# A nanobody against a Bacillota rhodanese-like protein

The starting design was a 122-residue nanobody modelled against a rhodanese-like domain-containing protein from Bacillota, possibly a single domain of it.

Target sequence: MGIFSNLFNRTDINTAVEEYRNNPGAYLIDVRTGPEYEAGHIEGSINVPLHSIHFIVNHVRDIEAPLYVYCQSGARSGQATSMIKEMGFKNVKNIGGVNRYKGTLVR

Starting nanobody: QVQLVESGGGLVQPGGSLRLSCAASGFTSSIISMGWYRQAPGKQRELVARFFTIDITIYADSVKGRFTISGDNAKNTVYLQMNSLKPEDTAVYYCNALELVLGPNVSLKSYWGQGTQVTVSS

Structure prediction before any mutation:
Amino acid sequence: MGIFSNLFNRTDINTAVEEYRNNPGAYLIDVRTGPEYEAGHIEGSINVPLHSIHFIVNHVRDIEAPLYVYCQSGARSGQATSMIKEMGFKNVKNIGGVNRYKGTLVR
Amino acid sequence: QVQLVESGGGLVQPGGSLRLSCAASGFTSSIISMGWYRQAPGKQRELVARFFTIDITIYADSVKGRFTISGDNAKNTVYLQMNSLKPEDTAVYYCNALELVLGPNVSLKSYWGQGTQVTVSS
Repeated sequence: MGIFSNLFNRTDINTAVEEYRNNPGAYLIDVRTGPEYEAGHIEGSINVPLHSIHFIVNHVRDIEAPLYVYCQSGARSGQATSMIKEMGFKNVKNIGGVNRYKGTLVR
Repeated sequence: QVQLVESGGGLVQPGGSLRLSCAASGFTSSIISMGWYRQAPGKQRELVARFFTIDITIYADSVKGRFTISGDNAKNTVYLQMNSLKPEDTAVYYCNALELVLGPNVSLKSYWGQGTQVTVSS
């Protein structure tokens, strides 16, 4: 990584969701609250609220699986990414906030 | 004060077995997971197996079918049964516990044991 690593460290959410859709082994994780998720979320995402993040293991047992993590504005997804890595998952990407997602949300 | 105490490490020949134990003491809050990591010389620490209090277990691919983690939630103790040991399993094995800390900022607090040496050598 060159001198731009801090500026370009995180994948844009729109690009990241396309990556997820082209990778059948990947998971898209919405760490917002249940009510936020029910109000609209990215299609295919699994809701694992930050305050109960360890419940991710109900959905994902393979520590090598690519995990794409988003929240509303980006703050919670950064925290979640660190916590999920702490549990031993190897392939975790913070893709930021759904507020920057240009695609259609589902209910 | 939370403390993790490992036991059961040692020297074993290839194909042999060892059983590691890790007991947590001083817990006053919510531990949601306990597990084992290992670190060989010159390598990064890696997850071996992790037990969650919701009765779900995850394993590194390199140990599936050979290692079995189990737990006793009442005693805050986790065990690692290691069978069919290989020279590649040689490492210091560390017990880890995770506490879910709820508040304005949700976080995981990590506790580590001192490590126990496992050496697999012919």

Numbering is sequential along each chain, with no antibody scheme. All structures and binding outcomes were predicted, not measured.

The nanobody lay across helical parts of the target and their adjoining loops. Its CDR1 touched the target's His54, while CDR2 covered His54, Phe55, Val57, Met87 and the loop around Arg61. CDR3 rested on the target's Leu50, His51, Met83 and Met87. The binder's Tyr37 and Arg50 hydrogen-bonded to the backbone of the target's Glu86 and Met87, respectively.

Each variant was built on and compared with the parent, the best design up to that point. All replacements were in the nanobody.

## 1. I32D

Ile32 in CDR1 packed against the target's His54. With I32D, the predicted bond with the target was weaker than the parent's. Aspartate only grazed His54, and the binder's Ile58 and Leu108 lost contact with the target's Phe89 and Met87, respectively. A short, charged side chain probably covered the histidine ring poorly.

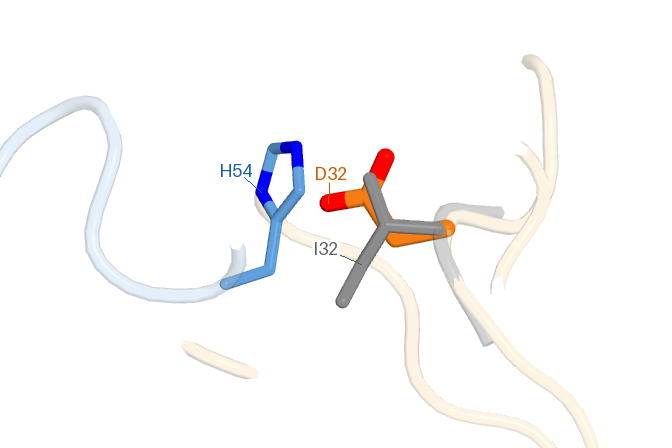
I32D beside His54, with the old side chain gray, the new one orange and the target blue. Dashes in these pictures mark polar contacts in a single prediction; a bond that most other predictions lack is treated as absent in the text.

## 2. F52L

Phe52 in CDR2 lay against the target's His54, Val57 and Met87. The predicted effect of F52L was strongly unfavorable, and no reliable pose emerged. Leucine is also hydrophobic, but may have lacked the breadth to span this patch.

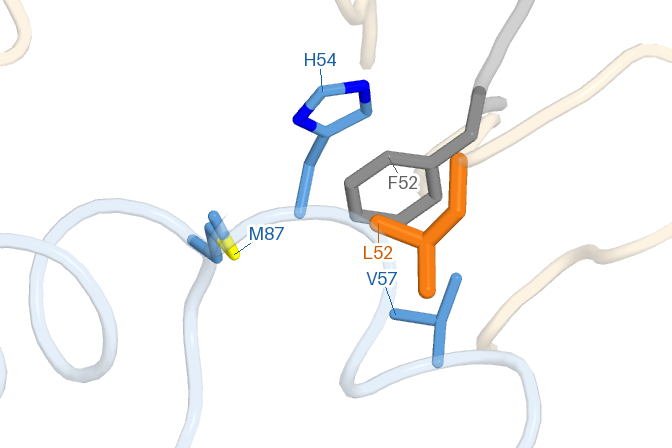
F52L laid onto the parent's pose, with the target's His54, Val57 and Met87.

## 3. S107Y

Ser107 in CDR3 only brushed the target's Met83. S107Y was predicted to enhance affinity and was carried into the parent. Tyrosine made equally marginal contact, so the contacts did not explain the gain.

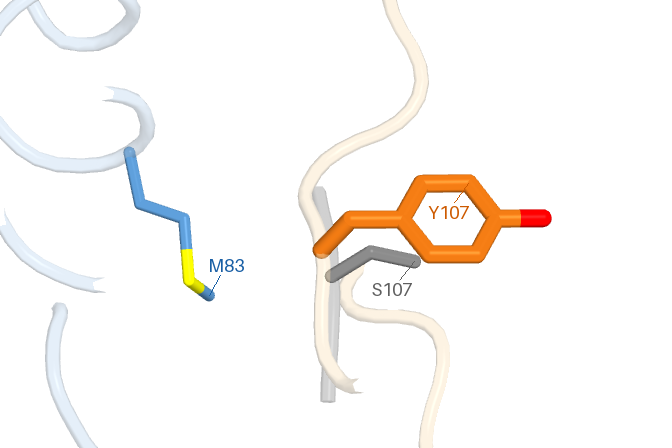
S107Y near the target's Met83.

## 4. I32L, L102F and Y107F

Ile32 rested on the target's His54, Leu102 in CDR3 rested on its His51, and Tyr107 skimmed its Met83. I read these replacements as a large loss for predicted binding. The complex could not be modelled with confidence. Altered shape beside either histidine might have been responsible, but no replacement could be singled out.

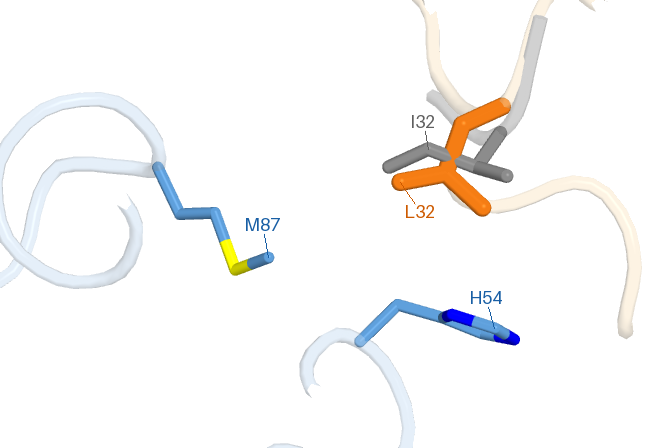
I32L with the target's His54 and Met87.

## 5. L100N

Leu100 in CDR3 lightly touched the target's His51, His54 and Met83. The L100N variant was predicted to bind far more weakly than the parent. Yet asparagine hydrogen-bonded to the His51 backbone, and the binder's Ile58 reached the target's Val57. The new bond may not have repaid the cost of stripping water from an amide, or leucine may have supported the loop's shape.

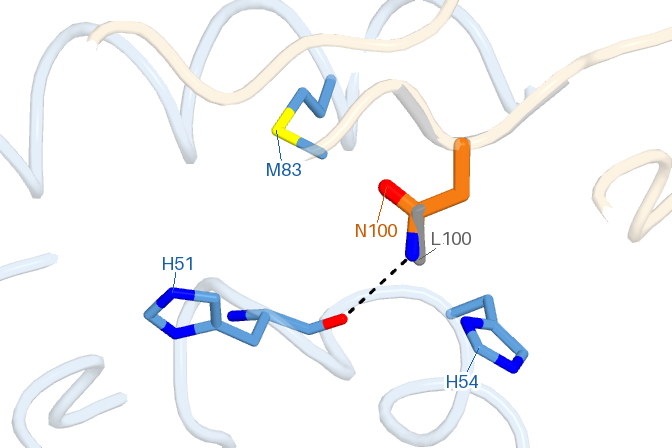
L100N among the target's His51, His54 and Met83.

## 6. I56D

Ile56 in CDR2 packed against the target's Val57 and Arg61. The computed effect of I56D was severely unfavorable, leaving no dependable pose. Although aspartate can pair with arginine, nonpolar cover for Val57 probably mattered more.

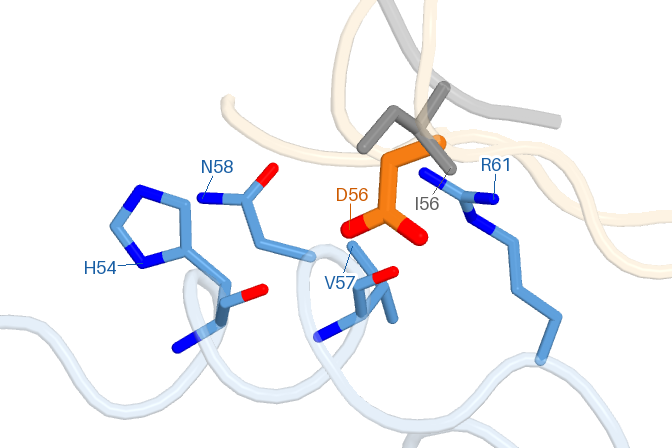
I56D laid onto the parent's pose, with the target's His54, Val57, Asn58 and Arg61.

## 7. I32Q

I32Q put an amide where isoleucine met the target's His54. It was predicted to reduce affinity sharply, and the binding position became uncertain. Glutamine is uncharged, which suggested that the site wanted nonpolar packing and that avoiding charge was not enough.

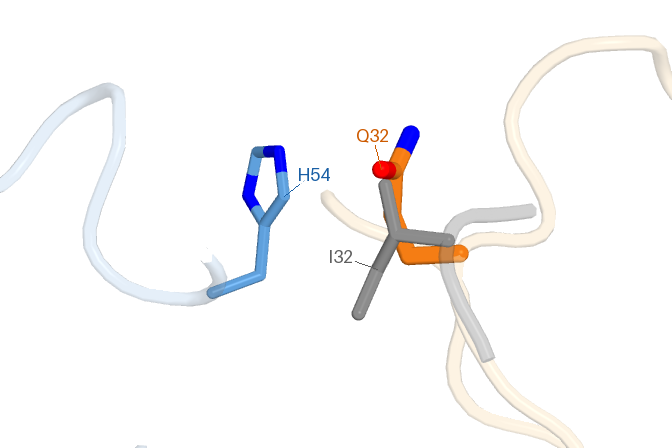
I32Q beside the target's His54.

## 8. I32T

I32T kept the beta branch of the isoleucine on the target's His54, but shortened the side chain and added a hydroxyl. To my eye, it was a major loss for modelled binding, with no trustworthy pose. Polarity again seemed a likely cause, though the contacts did not explain why charged aspartate had cost less on the earlier parent.

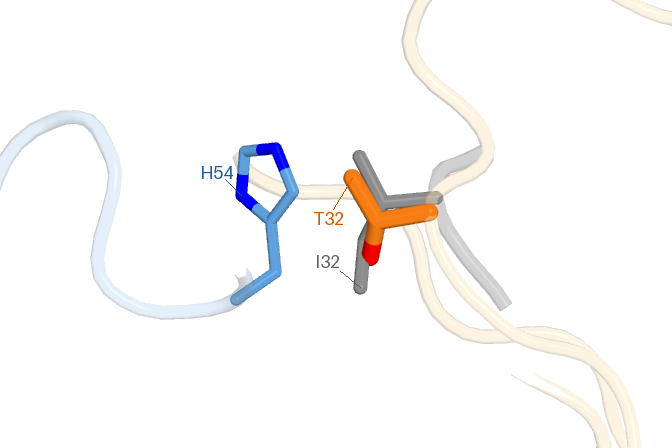
I32T next to the target's His54.

## 9. F52L

F52L again replaced the ring against the target's His54, Val57 and Met87, now in the parent carrying Tyr107. The predicted bond was much weaker than the parent's. Leucine held Val57 and Met87 but let go of His54, while the binder's Thr53 picked up Val57. The hydrogen bonds from the binder's Tyr37 and Arg50 disappeared, as did its Leu47 contact with the target's Ile63. The ring probably helped seat the whole interface.

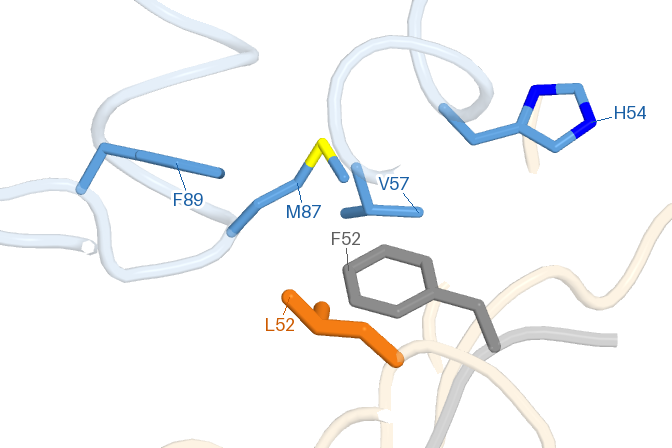
F52L with the target's His54, Val57, Met87 and Phe89.

## 10. V106S

Valine at CDR3 position 106 packed on the target's Leu50, His51 and Met83, and its backbone hydrogen-bonded to the target's Gln79. The predicted effect of V106S was heavily unfavorable, and no convincing pose was found. Serine has the same backbone groups, so the loss of hydrophobic bulk was the likelier cause.

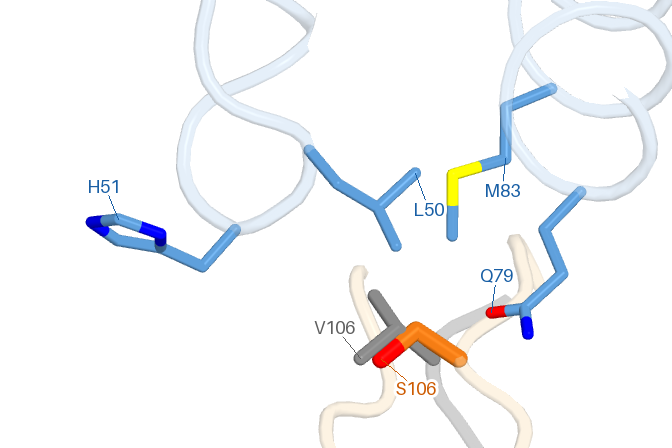
V106S with the target's Leu50, His51, Gln79 and Met83.

## 11. N105W

Asn105 in CDR3 sat just within reach of the target's Gln79. N105W came out as affinity-reducing in the prediction. Tryptophan found no lasting contact, perhaps because this polar edge suited a small amide better than a large ring.

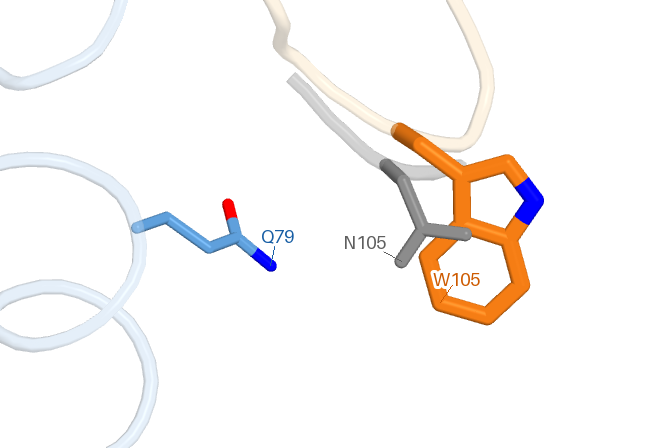
N105W near the target's Gln79.

## 12. L108F

Leu108 in CDR3 lay on the target's Met83, Glu86 and Met87. I took L108F as a gain for predicted binding, and it joined S107Y in the parent. Phenylalanine kept those contacts and reached the target's Ile53, while the binder's Asn105 formed a hydrogen bond to the target's Gln79. Aromatic rings pack well against methionine, and this one probably filled the space more completely.

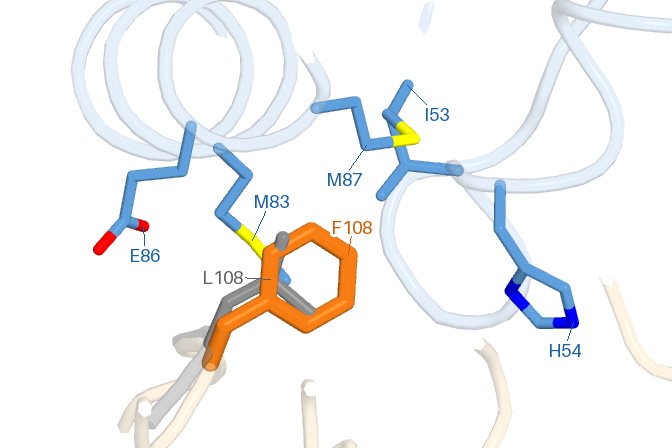
L108F with the target's Ile53, His54, Met83, Glu86 and Met87.

## 13. F52R

F52R brought a positive charge to the position covering the target's His54, Val57 and Met87. Modelled binding was far weaker than the parent's, with no credible pose. This largely nonpolar patch probably offered nothing to offset burying the charge.

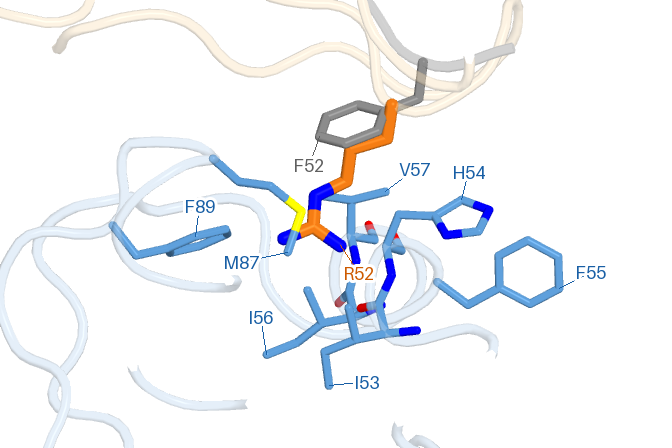
F52R laid onto the parent's pose, with target residues including His54, Val57, Met87 and Phe89.

## 14. T28V, I32V and I56V

Thr28 in CDR1 had no consistent target contact, Ile32 met the target's His54, and Ile56 met its Val57, Asn58 and Arg61. The combined effect on predicted binding was favorable, and all three replacements entered the parent.

Val28 stayed clear of the target, Val32 kept His54, and Val56 kept Val57 and Arg61 while releasing Asn58. The contacts did not account for the gain, and no replacement could take individual credit. Still, valine at 32 is close to threonine in size, which supported the inference that polarity had been threonine's problem.

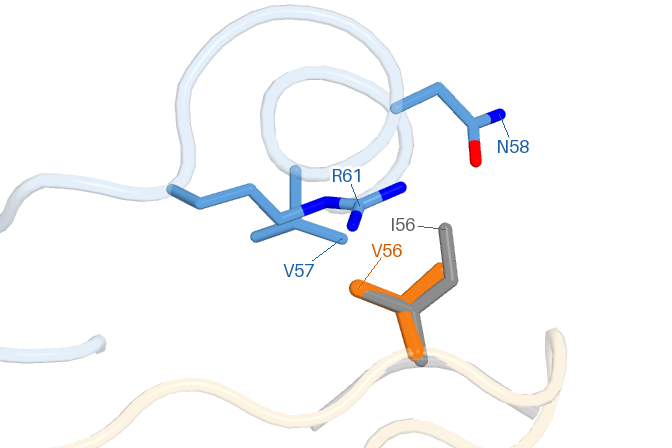
I56V with the target's Val57, Asn58 and Arg61.

## 15. F52Q

F52Q exchanged the ring on the target's His54, Val57 and Met87 for a neutral amide. It was classed as greatly reducing predicted affinity. Glutamine touched His54 and Val57 and hydrogen-bonded to the His54 backbone, but left Met87. The binder's Ile54 and Val56 lost the target's Phe55 and Arg61, respectively, while its Ile58 gained Val57 and its Phe108 gained His54. A hydrogen bond apparently could not substitute for a ring spanning the patch.

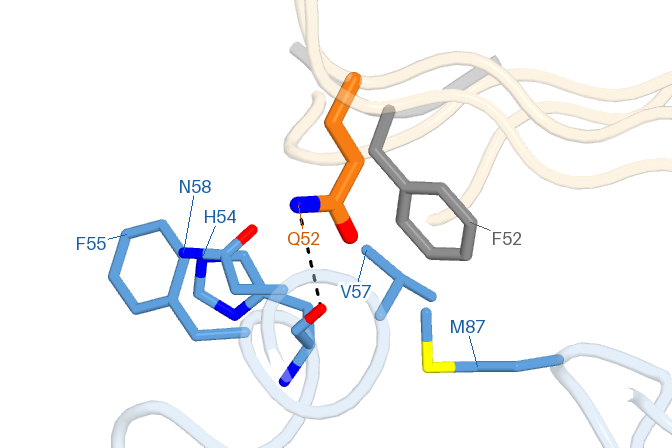
F52Q with the target's His54, Phe55, Val57, Asn58 and Met87.

## 16. R50M, F52W and T57Q

In CDR2, Arg50 packed on the target's Met87 and hydrogen-bonded to its backbone. Phe52 covered the target's His54, Val57 and Met87, and Thr57 grazed its Arg61. As I see it, this combination was a heavy loss for predicted binding.

Met50 kept the packing without the hydrogen bond, Trp52 kept phenylalanine's partners, and Gln57 made no steady contact. The binder's Ile58 gained the target's Val57, but its Tyr37 lost the bond to Glu86 and its Leu47 left the target's Ile63 and Gly88. Either the missing arginine or the larger ring could have unseated the framework.

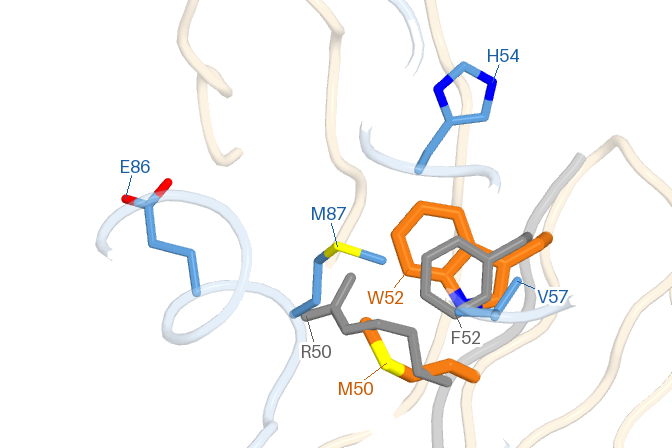
F52W and R50M with the target's His54, Val57, Glu86 and Met87.

## 17. T57A

The binder's Thr57 made only glancing contact with the target's Arg61. With T57A, the predicted bond was about as strong as before, and the parent kept threonine. Alanine brushed Arg61 similarly, suggesting that this side chain contributed little.

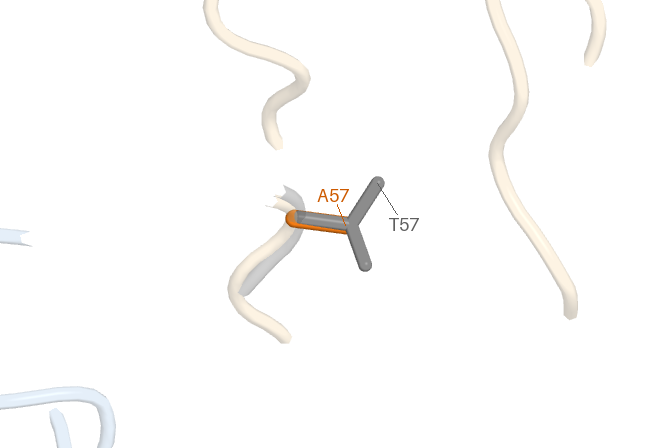
T57A, with no target residue close enough to be drawn.

## 18. R50L, L102I and Y107R

Arg50 held the target's Met87 through packing and a backbone hydrogen bond, Leu102 rested on its His51, and Tyr107 skimmed its Met83. The computed effect of these replacements was markedly unfavorable.

The binder's Leu50, Ile102 and Arg107 only grazed those respective partners. Its Tyr37, Leu47 and Phe52 lost the target's Glu86, Gly88 and His54, although its Ile58 gained Val57 and its Phe108 gained Ile53. Both variants lacking Arg50 thus lost the Tyr37 bond, hinting that arginine steadied this edge, but neither isolated it.

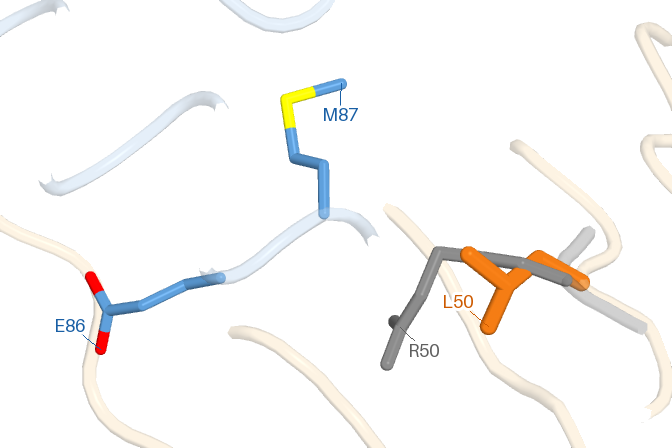
R50L beside the target's Glu86 and Met87.

## 19. I54F, I58T and F108L

The binder's Ile54 packed on the target's Phe55 and Val57, its Ile58 on Arg61 and Ile63, and its Phe108 on Met83, Glu86 and Met87. Together the replacements were predicted to reduce affinity greatly, and no pose was well supported. F108L reversed an earlier gain, but crowding at 54 or polarity at 58 may also have contributed.

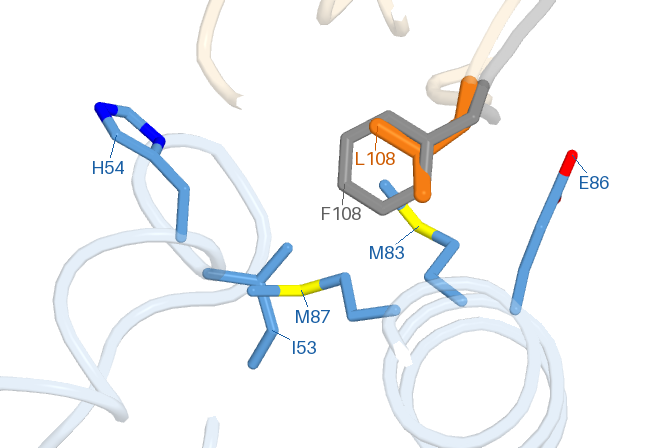
F108L with the target's Ile53, His54, Met83, Glu86 and Met87.

## The best design

Variant 14 was the best overall, with a confidently modelled interface and far better predicted binding than the start. It carried T28V, I32V, I56V, S107Y and L108F.

Final nanobody: QVQLVESGGGLVQPGGSLRLSCAASGFVSSIVSMGWYRQAPGKQRELVARFFTIDVTIYADSVKGRFTISGDNAKNTVYLQMNSLKPEDTAVYYCNALELVLGPNVYFKSYWGQGTQVTVSS

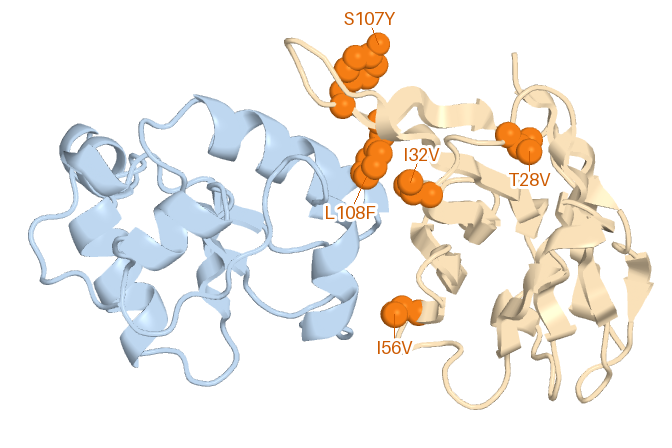
The final complex, with the target pale blue, the binder pale orange and side chains that differ from the start as orange spheres.

## What this target wants

The predictions favored close nonpolar packing across the target's His54, Val57, Met83 and Met87. On the binder, that meant phenylalanine at 52 spanning His54, Val57 and Met87, and phenylalanine at 108 against the methionines. Around them, the models preferred isoleucine or valine at 32 and 56, valine at 106 and leucine at 100.

The best model also kept hydrogen bonds from the binder's Tyr37 and Arg50 to the target's Glu86 and Met87 backbone, and from its Asn105 and Val106 backbone to the target's Gln79. Tyrosine was favored over serine at binder position 107 for unclear reasons, while position 57 tolerated alanine.

The predictions argued against polar or charged replacements at binder positions 32, 52, 56, 100 and 106, even where a new hydrogen bond formed. They also disfavored leucine at 52 and tryptophan at 105. Binder positions 50, 54, 58 and 102 were changed only in combinations, so the case for keeping them was less certain.